Edits to a minibinder against a Shewanella type III secretion protein

The target is a type III secretion protein from Shewanella, or possibly one domain of it.

Target sequence: MMASSLVTSDIEMLKRLLVIRQVKQDKLRRQLAQCRQVSKQQVHKSLQMQAERHELVVKLEQQVLPLQALSPGELVQFKLMLAKGYQQERALAEGLVTLKHEADELALTMETLIKDIQQLSKDQEKLKAVFDE

Starting binder sequence: SDEERAAIRAKYEALKKRAREEAHAELSKKYPPGKPGAKEAFRQVDELLDVQYGLRLEAGLRRLDEALRARQ

Structure prediction before any mutation:
Amino acid sequence: MMASSLVTSDIEMLKRLLVIRQVKQDKLRRQLAQCRQVSKQQVHKSLQMQAERHELVVKLEQQVLPLQALSPGELVQFKLMLAKGYQQERALAEGLVTLKHEADELALTMETLIKDIQQLSKDQEKLKAVFDE
Amino acid sequence: SDEERAAIRAKYEALKKRAREEAHAELSKKYPPGKPGAKEAFRQVDELLDVQYGLRLEAGLRRLDEALRARQ
Repeated sequence: MMASSLVTSDIEMLKRLLVIRQVKQDKLRRQLAQCRQVSKQQVHKSLQMQAERHELVVKLEQQVLPLQALSPGELVQFKLMLAKGYQQERALAEGLVTLKHEADELALTMETLIKDIQQLSKDQEKLKAVFDE
Repeated sequence: SDEERAAIRAKYEALKKRAREEAHAELSKKYPPGKPGAKEAFRQVDELLDVQYGLRLEAGLRRLDEALRARQ
């Protein structure tokens, strides 16, 4: 029997190591699940912002000068409306860039978590093999 | 590329020229020769069109830059 070649204190130490590694692996799996949920939310938000920006651009490109109302006050108001619209378009464009950077960082974090979980799984498999018949 | 940016600039410049011609035609109906305020009205419309098409060009160039980066 393989266990007969190991002293009781060695067996107890190895069992404690198994528990410690399992706890760590479970923590990493929970972190990965959380990251996957955030990643899904980022994809939905990106699609929403892209659609909002596209709709705004279409609206702004369809604006025509109100020639029938050519008072100085009306022309100033039209100019202000244009400036506000394109400022809003620029804010959406900048927000999409920020969102992409956040998504790229999260992807790297998830990649690291997956690799760490895989390594712990290999280590656990080796350690459990010591106890197999 | 420089060529793609120049094409977008030329597009919006041509569109602005057409819009200005249409606006001036309408203004000429409202301000026949000699009517007070005509010069200022034409100047204000020209300024507004420069602003409008400048903003359209800026947004168009931004979208081009984004599309080119996405191909990297």

Every structure and binding outcome described here is a computational prediction, not a measurement.

The first mutant carries K39E, in the binder's second helix, where K39 has no lasting contact with the target. Predicted binding with K39E holds. The glutamate finds no partner either, which probably explains why reversing the charge matters so little. The starting design remains the parent sequence, the best design so far, on which each new mutant is built.

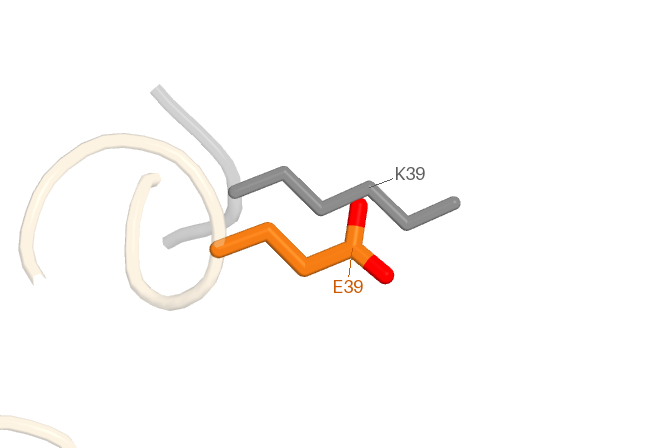
K39E is shown with the old side chain in gray and the new in orange; target residues, blue in these close-ups, are here too distant to be drawn. Each close-up shows one of several predicted models, with close polar atoms joined by dashes; some don't hold up in repeat predictions, and the text doesn't count them.

The next mutant pairs E47I with R56P, both in the second helix. E47 forms a salt bridge with target K79, while R56 hydrogen-bonds to the backbone of target L60, E61 and Q63 and rests against E61. The computed verdict is a large loss. I47 only grazes target K79, and P56 lies against target E61 and Y86 without the hydrogen bonds. Lost polar contacts and proline's tendency to disrupt a helix could both contribute.

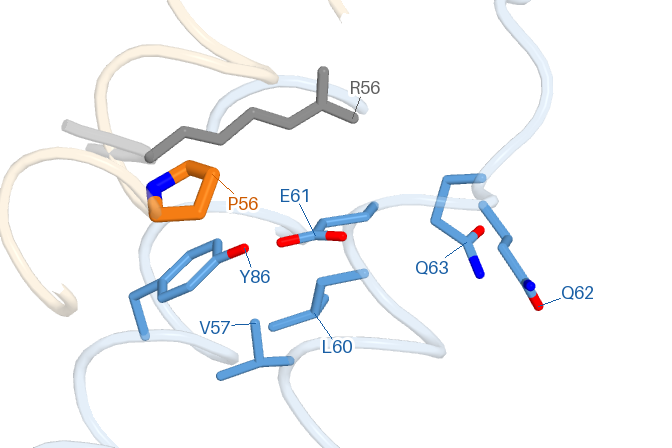
R56P is shown with target L60, E61, Q63 and Y86.

L27F and K30Y change the first helix, where L27 leans on target L70 and K30 brushes target Q68 and L70. In the prediction, these edits render the binder less sticky toward the target. F27 still meets L70, while Y30 settles on no target residue. The rings seem to add bulk beside this target loop without adding a useful contact.

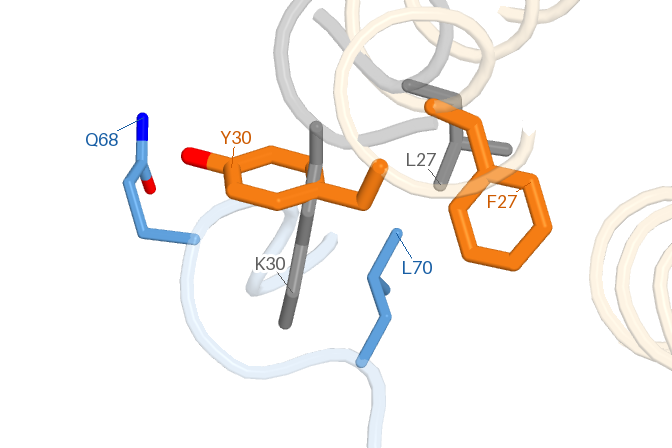
L27F and K30Y are shown with target Q68 and L70.

Another mutant combines L27F with K30F, replacing the same two residues beside target Q68 and L70. Predicted binding with this pair worsens. F27 now reaches target L67 as well as L70, and F30 skims L67. These contacts do not explain the loss.

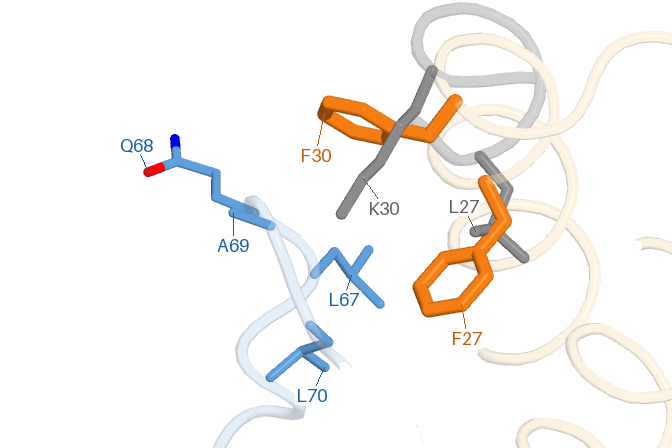
L27F and K30F appear beside target L67, Q68, A69 and L70.

K30I and R56I put isoleucine in place of the lysine near target Q68 and L70 and the arginine bonded to the backbone of target L60, E61 and Q63. The modelled verdict is a large loss. The binder cannot be placed reliably on the target, so there are no new contacts to read. Isoleucine's side chain cannot donate hydrogen bonds, which makes R56I a plausible cause, though the edits are not separated.

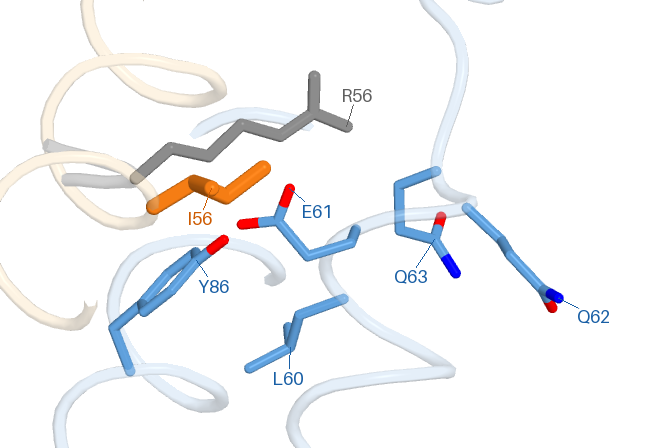
R56I is shown near target L60, E61, Q63 and Y86, with the mutant overlaid on the parent's pose.

V45L and L48D sit in the second helix. V45 touches target L65, and L48 nestles among target L65, L75, F78 and K79. The pair is predicted to make the binder far less sticky, and no trustworthy arrangement of the complex emerges. The likeliest reason is the cost of burying a charged aspartate in a largely hydrophobic patch, although V45L may contribute.

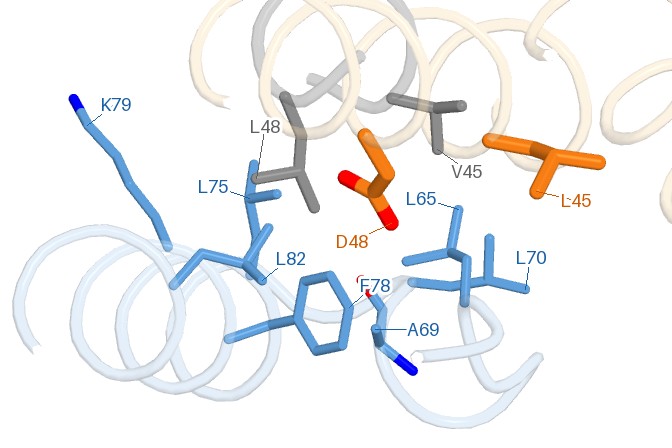
V45L and L48D are shown with target L65, L75, F78 and K79.

E66F, near the end of the second helix, replaces a glutamate that forms a salt bridge with target R53. Predicted binding with E66F improves. F66 lies against target A93 and V97, and covering this nonpolar surface is probably worth more than an exposed ion pair. Elsewhere, binder L27 and K30 engage target L67 and binder A41 meets target A69, while a few contacts lapse, including the bond from binder R56 to target Q63. This mutant becomes the parent sequence.

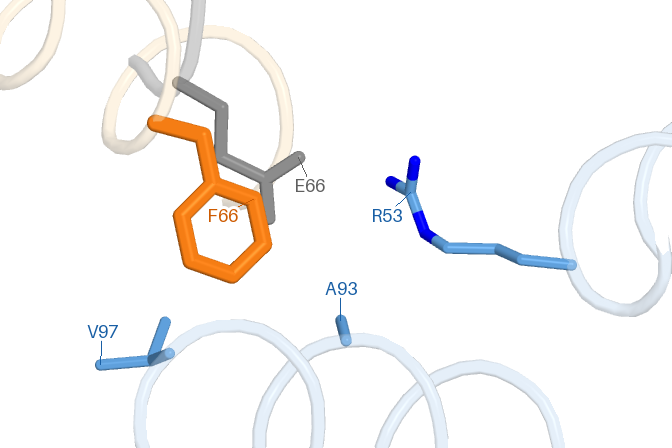
E66F is shown with target R53, A93 and V97.

Q44R and Q52V replace two glutamines in the second helix. Q44 touches target A69, L70 and L75 and hydrogen-bonds to the L70 backbone; Q52 bonds to the backbone of target Q63 and touches L65. The computed verdict is a large loss. R44 keeps the backbone bond but packs only against target A69, while V52 meets target L65, F78 and L82. The binder shifts, and its L27, K30 and A41 lose their recently gained loop contacts. That displacement may explain the loss, but it cannot be assigned to either edit.

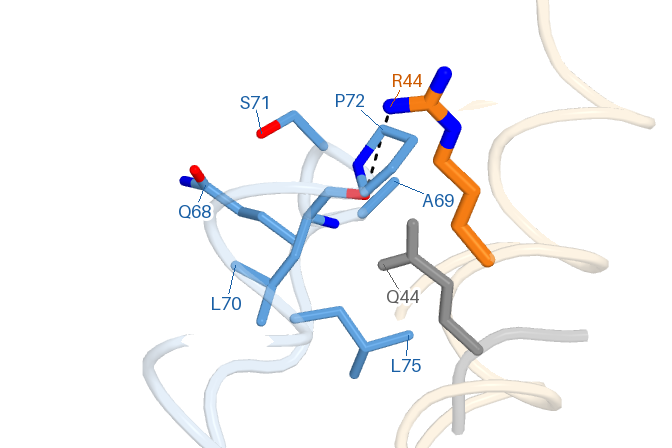
Q44R is shown among target Q68, A69, L70 and L75.

R56L alone replaces the arginine, which in this parent hydrogen-bonds to target Y86 and to the backbone of target L60 and E61. The edit leaves the modelled binder less sticky. L56 preserves the packing against target E61 and Y86 but makes none of those bonds, and neighboring contacts rearrange. This suggests that the arginine's polar tip supplies something that packing alone does not.

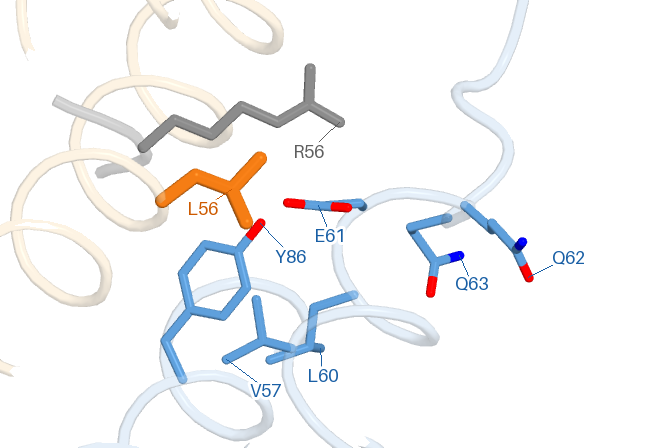
R56L appears with target L60, E61, Q63 and Y86.

V45A and L49F lie a turn apart in the second helix, where V45 now only brushes target P66 and L67, and L49 rests on target L65. Predicted binding with these edits holds. A45 grazes L67 and F49 takes over the contact with L65, so each appears to do much the same job as its predecessor. Neither edit is kept.

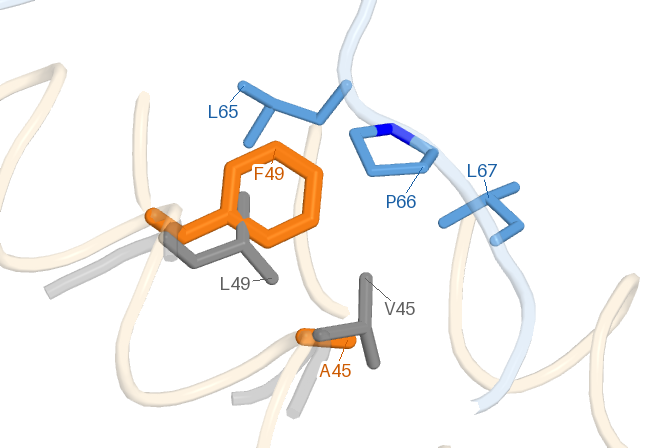
V45A and L49F are shown with target L65, P66 and L67.

R43G and Q52R follow in the same helix. R43 scarcely reaches target L75, while Q52 contacts target L65 and the Q63 backbone. The predicted verdict is neutral. G43 has no stable contact, and R52 keeps both of the glutamine's partners while adding a bond to the backbone of target E61. Binder R56 trades its backbone bonds for a salt bridge with E61, so gains and losses may cancel. The parent sequence stays.

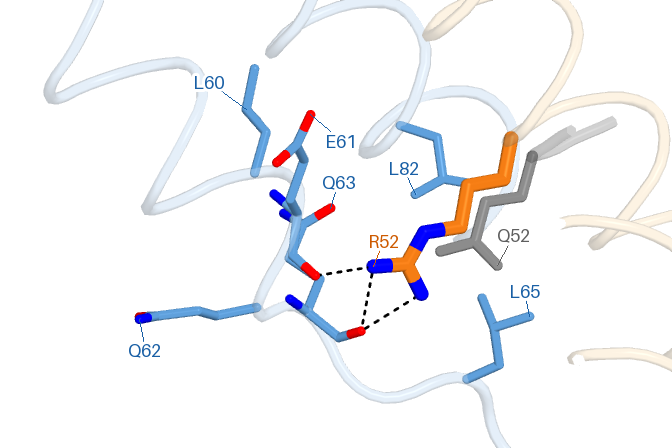
Q52R is shown with target E61, Q63 and L65.

Q44R now comes alone, replacing the glutamine that sits against target A69, L70 and L75. It renders the binder less sticky in the prediction. R44 retains the bond to the L70 backbone and touches target L70, P72 and L75 but not A69, and binder R63 loses a salt bridge with target E61. A long, charged side chain may fit this loop poorly. The larger drop when Q52V accompanies it suggests that the valine adds harm in that pairing.

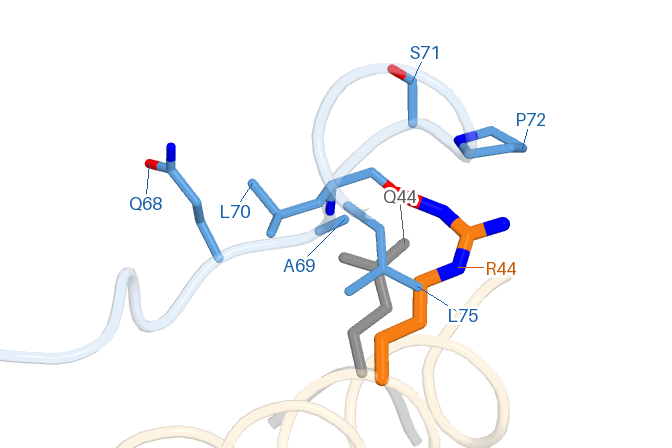
Q44R appears beside target A69, L70, P72 and L75.

A59L enlarges a second-helix alanine that rests on target Y86. Computed binding with A59L holds. L59 touches target E89 as well as Y86, while the salt bridge from binder R63 to target E61 disappears. There seems to be room for leucine but no net reward, and the edit is not kept.

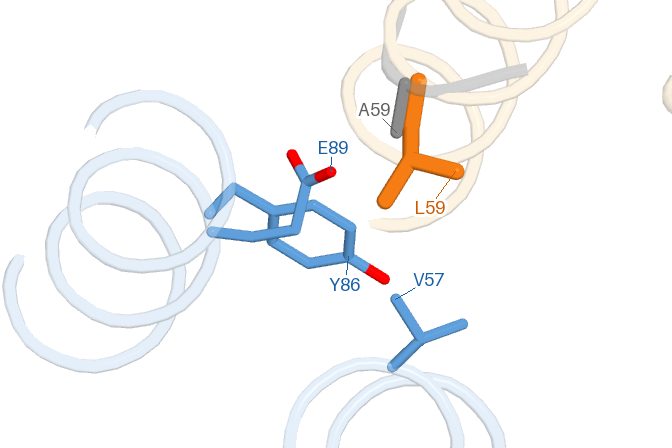
A59L is shown with target V57, Y86 and E89.

Q44M and R56W replace two residues that hydrogen-bond to the target's backbone, Q44 at L70 and R56 at L60 and E61. The modelled verdict is a large loss. M44 still fits against target A69, L70 and L75, and W56 against target E61 and Y86, even bonding to Y86. With the packing preserved, the missing backbone bonds are the likely cause, though each edit's share is unknown.

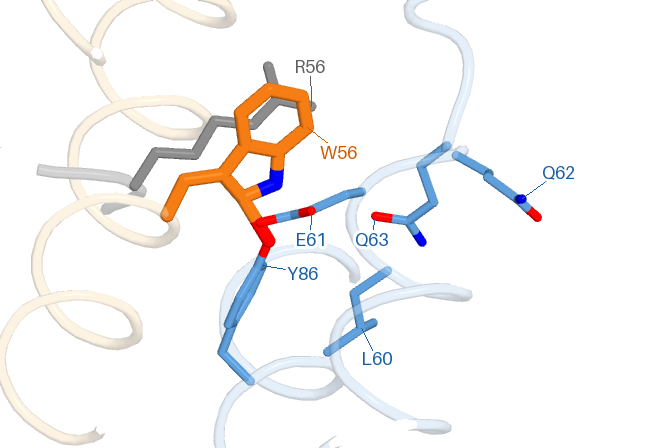
R56W is shown with target L60, E61, Q63 and Y86.

A41G and L48Y alter the second helix where A41 meets target Q68 and A69, and L48 contacts target L65, P66, L75, F78 and K79. Together they are predicted to make the binder far less sticky. G41 hardly reaches A69, and Y48 keeps L65 and F78 and gains target L82 but loses the other three partners. Tyrosine may be too bulky or polar for the leucine's site, and glycine may also loosen the helix.

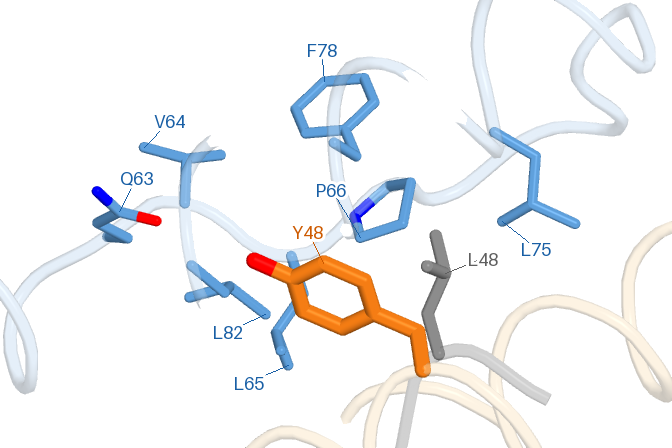
L48Y is shown among target L65, P66, L75, F78 and L82.

Q44N and Q52S shorten the glutamines that bond to the target's backbone at L70 and Q63, respectively. Predicted binding with this pair improves. N44 keeps its bond and lies against target L70 and L75, whereas S52 gives up its bond and only skims target L82. Binder V51 now meets target K79 and L82, and the backbone of binder A59 bonds to target R53, although binder R56 loses its bond to target L60. Shorter polar side chains may let the helix seat better, but neither edit can be credited alone. Both join E66F in the parent sequence.

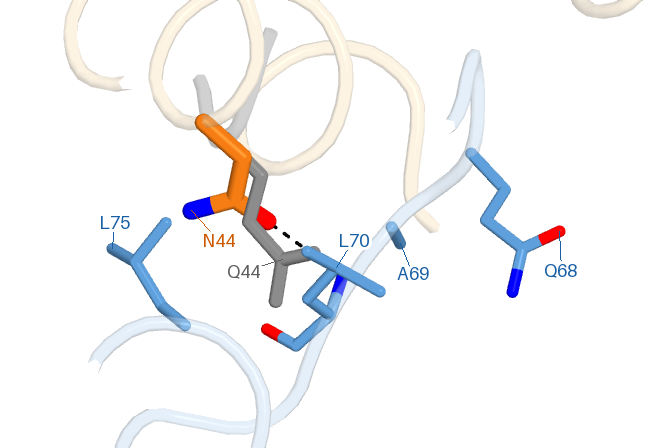
Q44N is shown with target Q68, A69, L70 and L75.

L27W and L49F replace one leucine in each helix, L27 against target L67 and L49 against target L65. They leave the modelled binder less sticky. W27 touches target L67 and Q68, and F49 stays on L65, but binder K30 and Y31 lose their bonds to the backbone of target L67 and A69. Since L49F is tolerated alongside V45A, crowding of the loop by tryptophan is the more likely, though unproven, explanation.

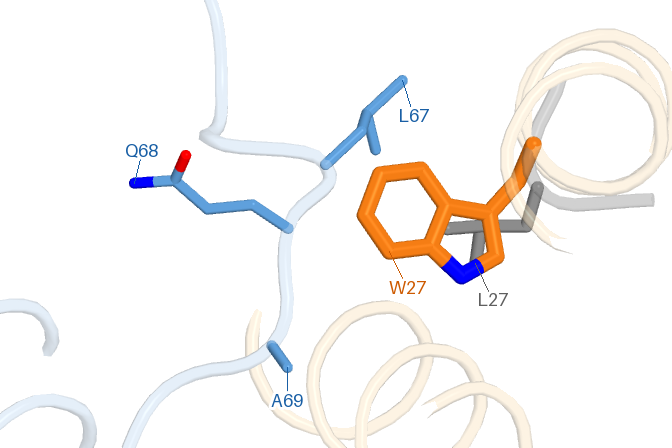
L27W appears beside target L67, Q68 and A69.

A59W replaces the alanine that now touches target Y86 and E89 and bonds through its backbone to target R53. Predicted binding with A59W worsens sharply. W59 contacts target V57, E61, Y86 and E89 and hydrogen-bonds to E89, yet the R53 bond is gone. Binder R56 also loses its bond to the E61 backbone, and binder N44 and V51 lose some packing. Leucine is tolerated here in the previous parent, so the much larger ring probably wedges the surfaces apart.

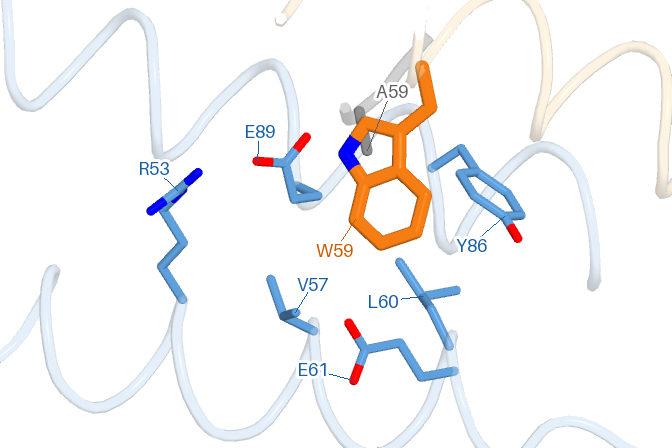
A59W is shown with target R53, V57, E61, Y86 and E89.

E40K and R62K lie toward opposite ends of the second helix. E40 touches target A69, while R62 forms a salt bridge with target E89 and lies against A93 and the like-charged R90. The computed verdict is a large loss. K40 keeps A69 and adds a bond to the backbone of target L70, but K62 only grazes target E94, and binder A59 loses its bond to target R53. Losing the arginine's reach and broad tip is a plausible cause, though the charge reversal at position 40 may also matter.

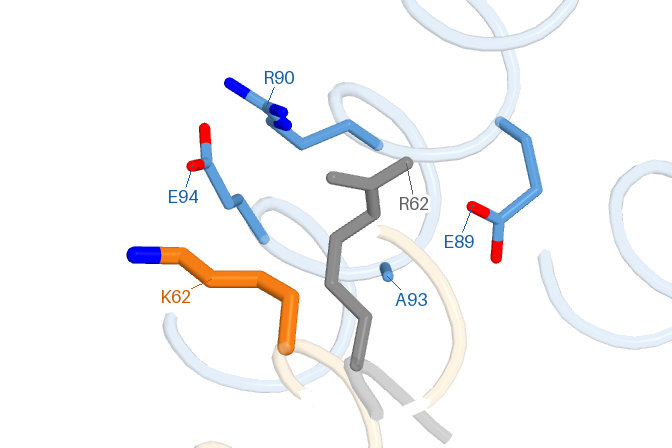
R62K is shown with target E89, R90, A93 and E94.

The best design overall carries Q44N, Q52S and E66F. It is predicted to bind far better than the starting design, and its interface is modelled with confidence.

Final binder sequence: SDEERAAIRAKYEALKKRAREEAHAELSKKYPPGKPGAKEAFRNVDELLDVSYGLRLEAGLRRLDFALRARQ

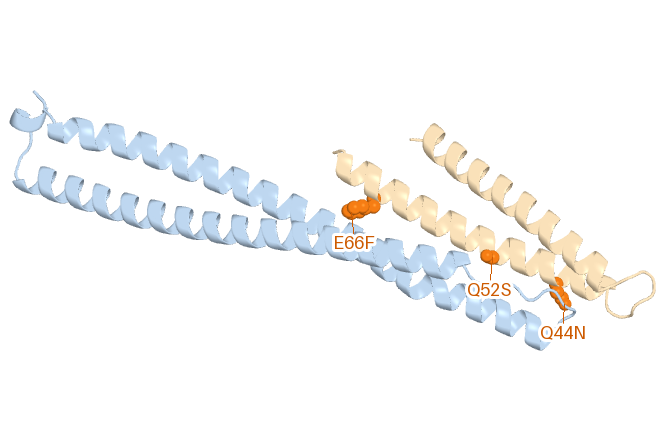
The final complex shows the target in pale blue and the binder in pale orange, with the side chains changed by Q44N, Q52S and E66F as orange spheres.

The predictions favor a binder that lays a hydrophobic stripe along the target's helices. Binder L48 sits among target L65, P66, L75, F78 and K79, supported by binder L49, and binder V51 and L55 extend the stripe over target L82, A83 and Y86. At binder position 66, phenylalanine is favored over glutamate. Its partners vary, from target A93 and V97 at first to Q50 and L96 in the final design.

Around that stripe, the predictions favor polar side chains that reach the target's backbone, notably binder N44 at target L70 and binder R56 at target E61. The best combination pairs N44 with serine at 52, so a backbone bond from position 52 appears dispensable. Binder L27, K30, Y31 and A41 hold the target loop from L67 to A69, while binder E47 and R62 form salt bridges with target K79 and E89.

Single edits argue against arginine at binder position 44, leucine at 56 and tryptophan at 59. Paired edits argue, less certainly, against aromatic residues at 27, aspartate or tyrosine at 48, other nonpolar replacements at 56, and lysine at 62. Added bulk is generally not expected to help where it displaces the hydrogen bonds and packing already in place.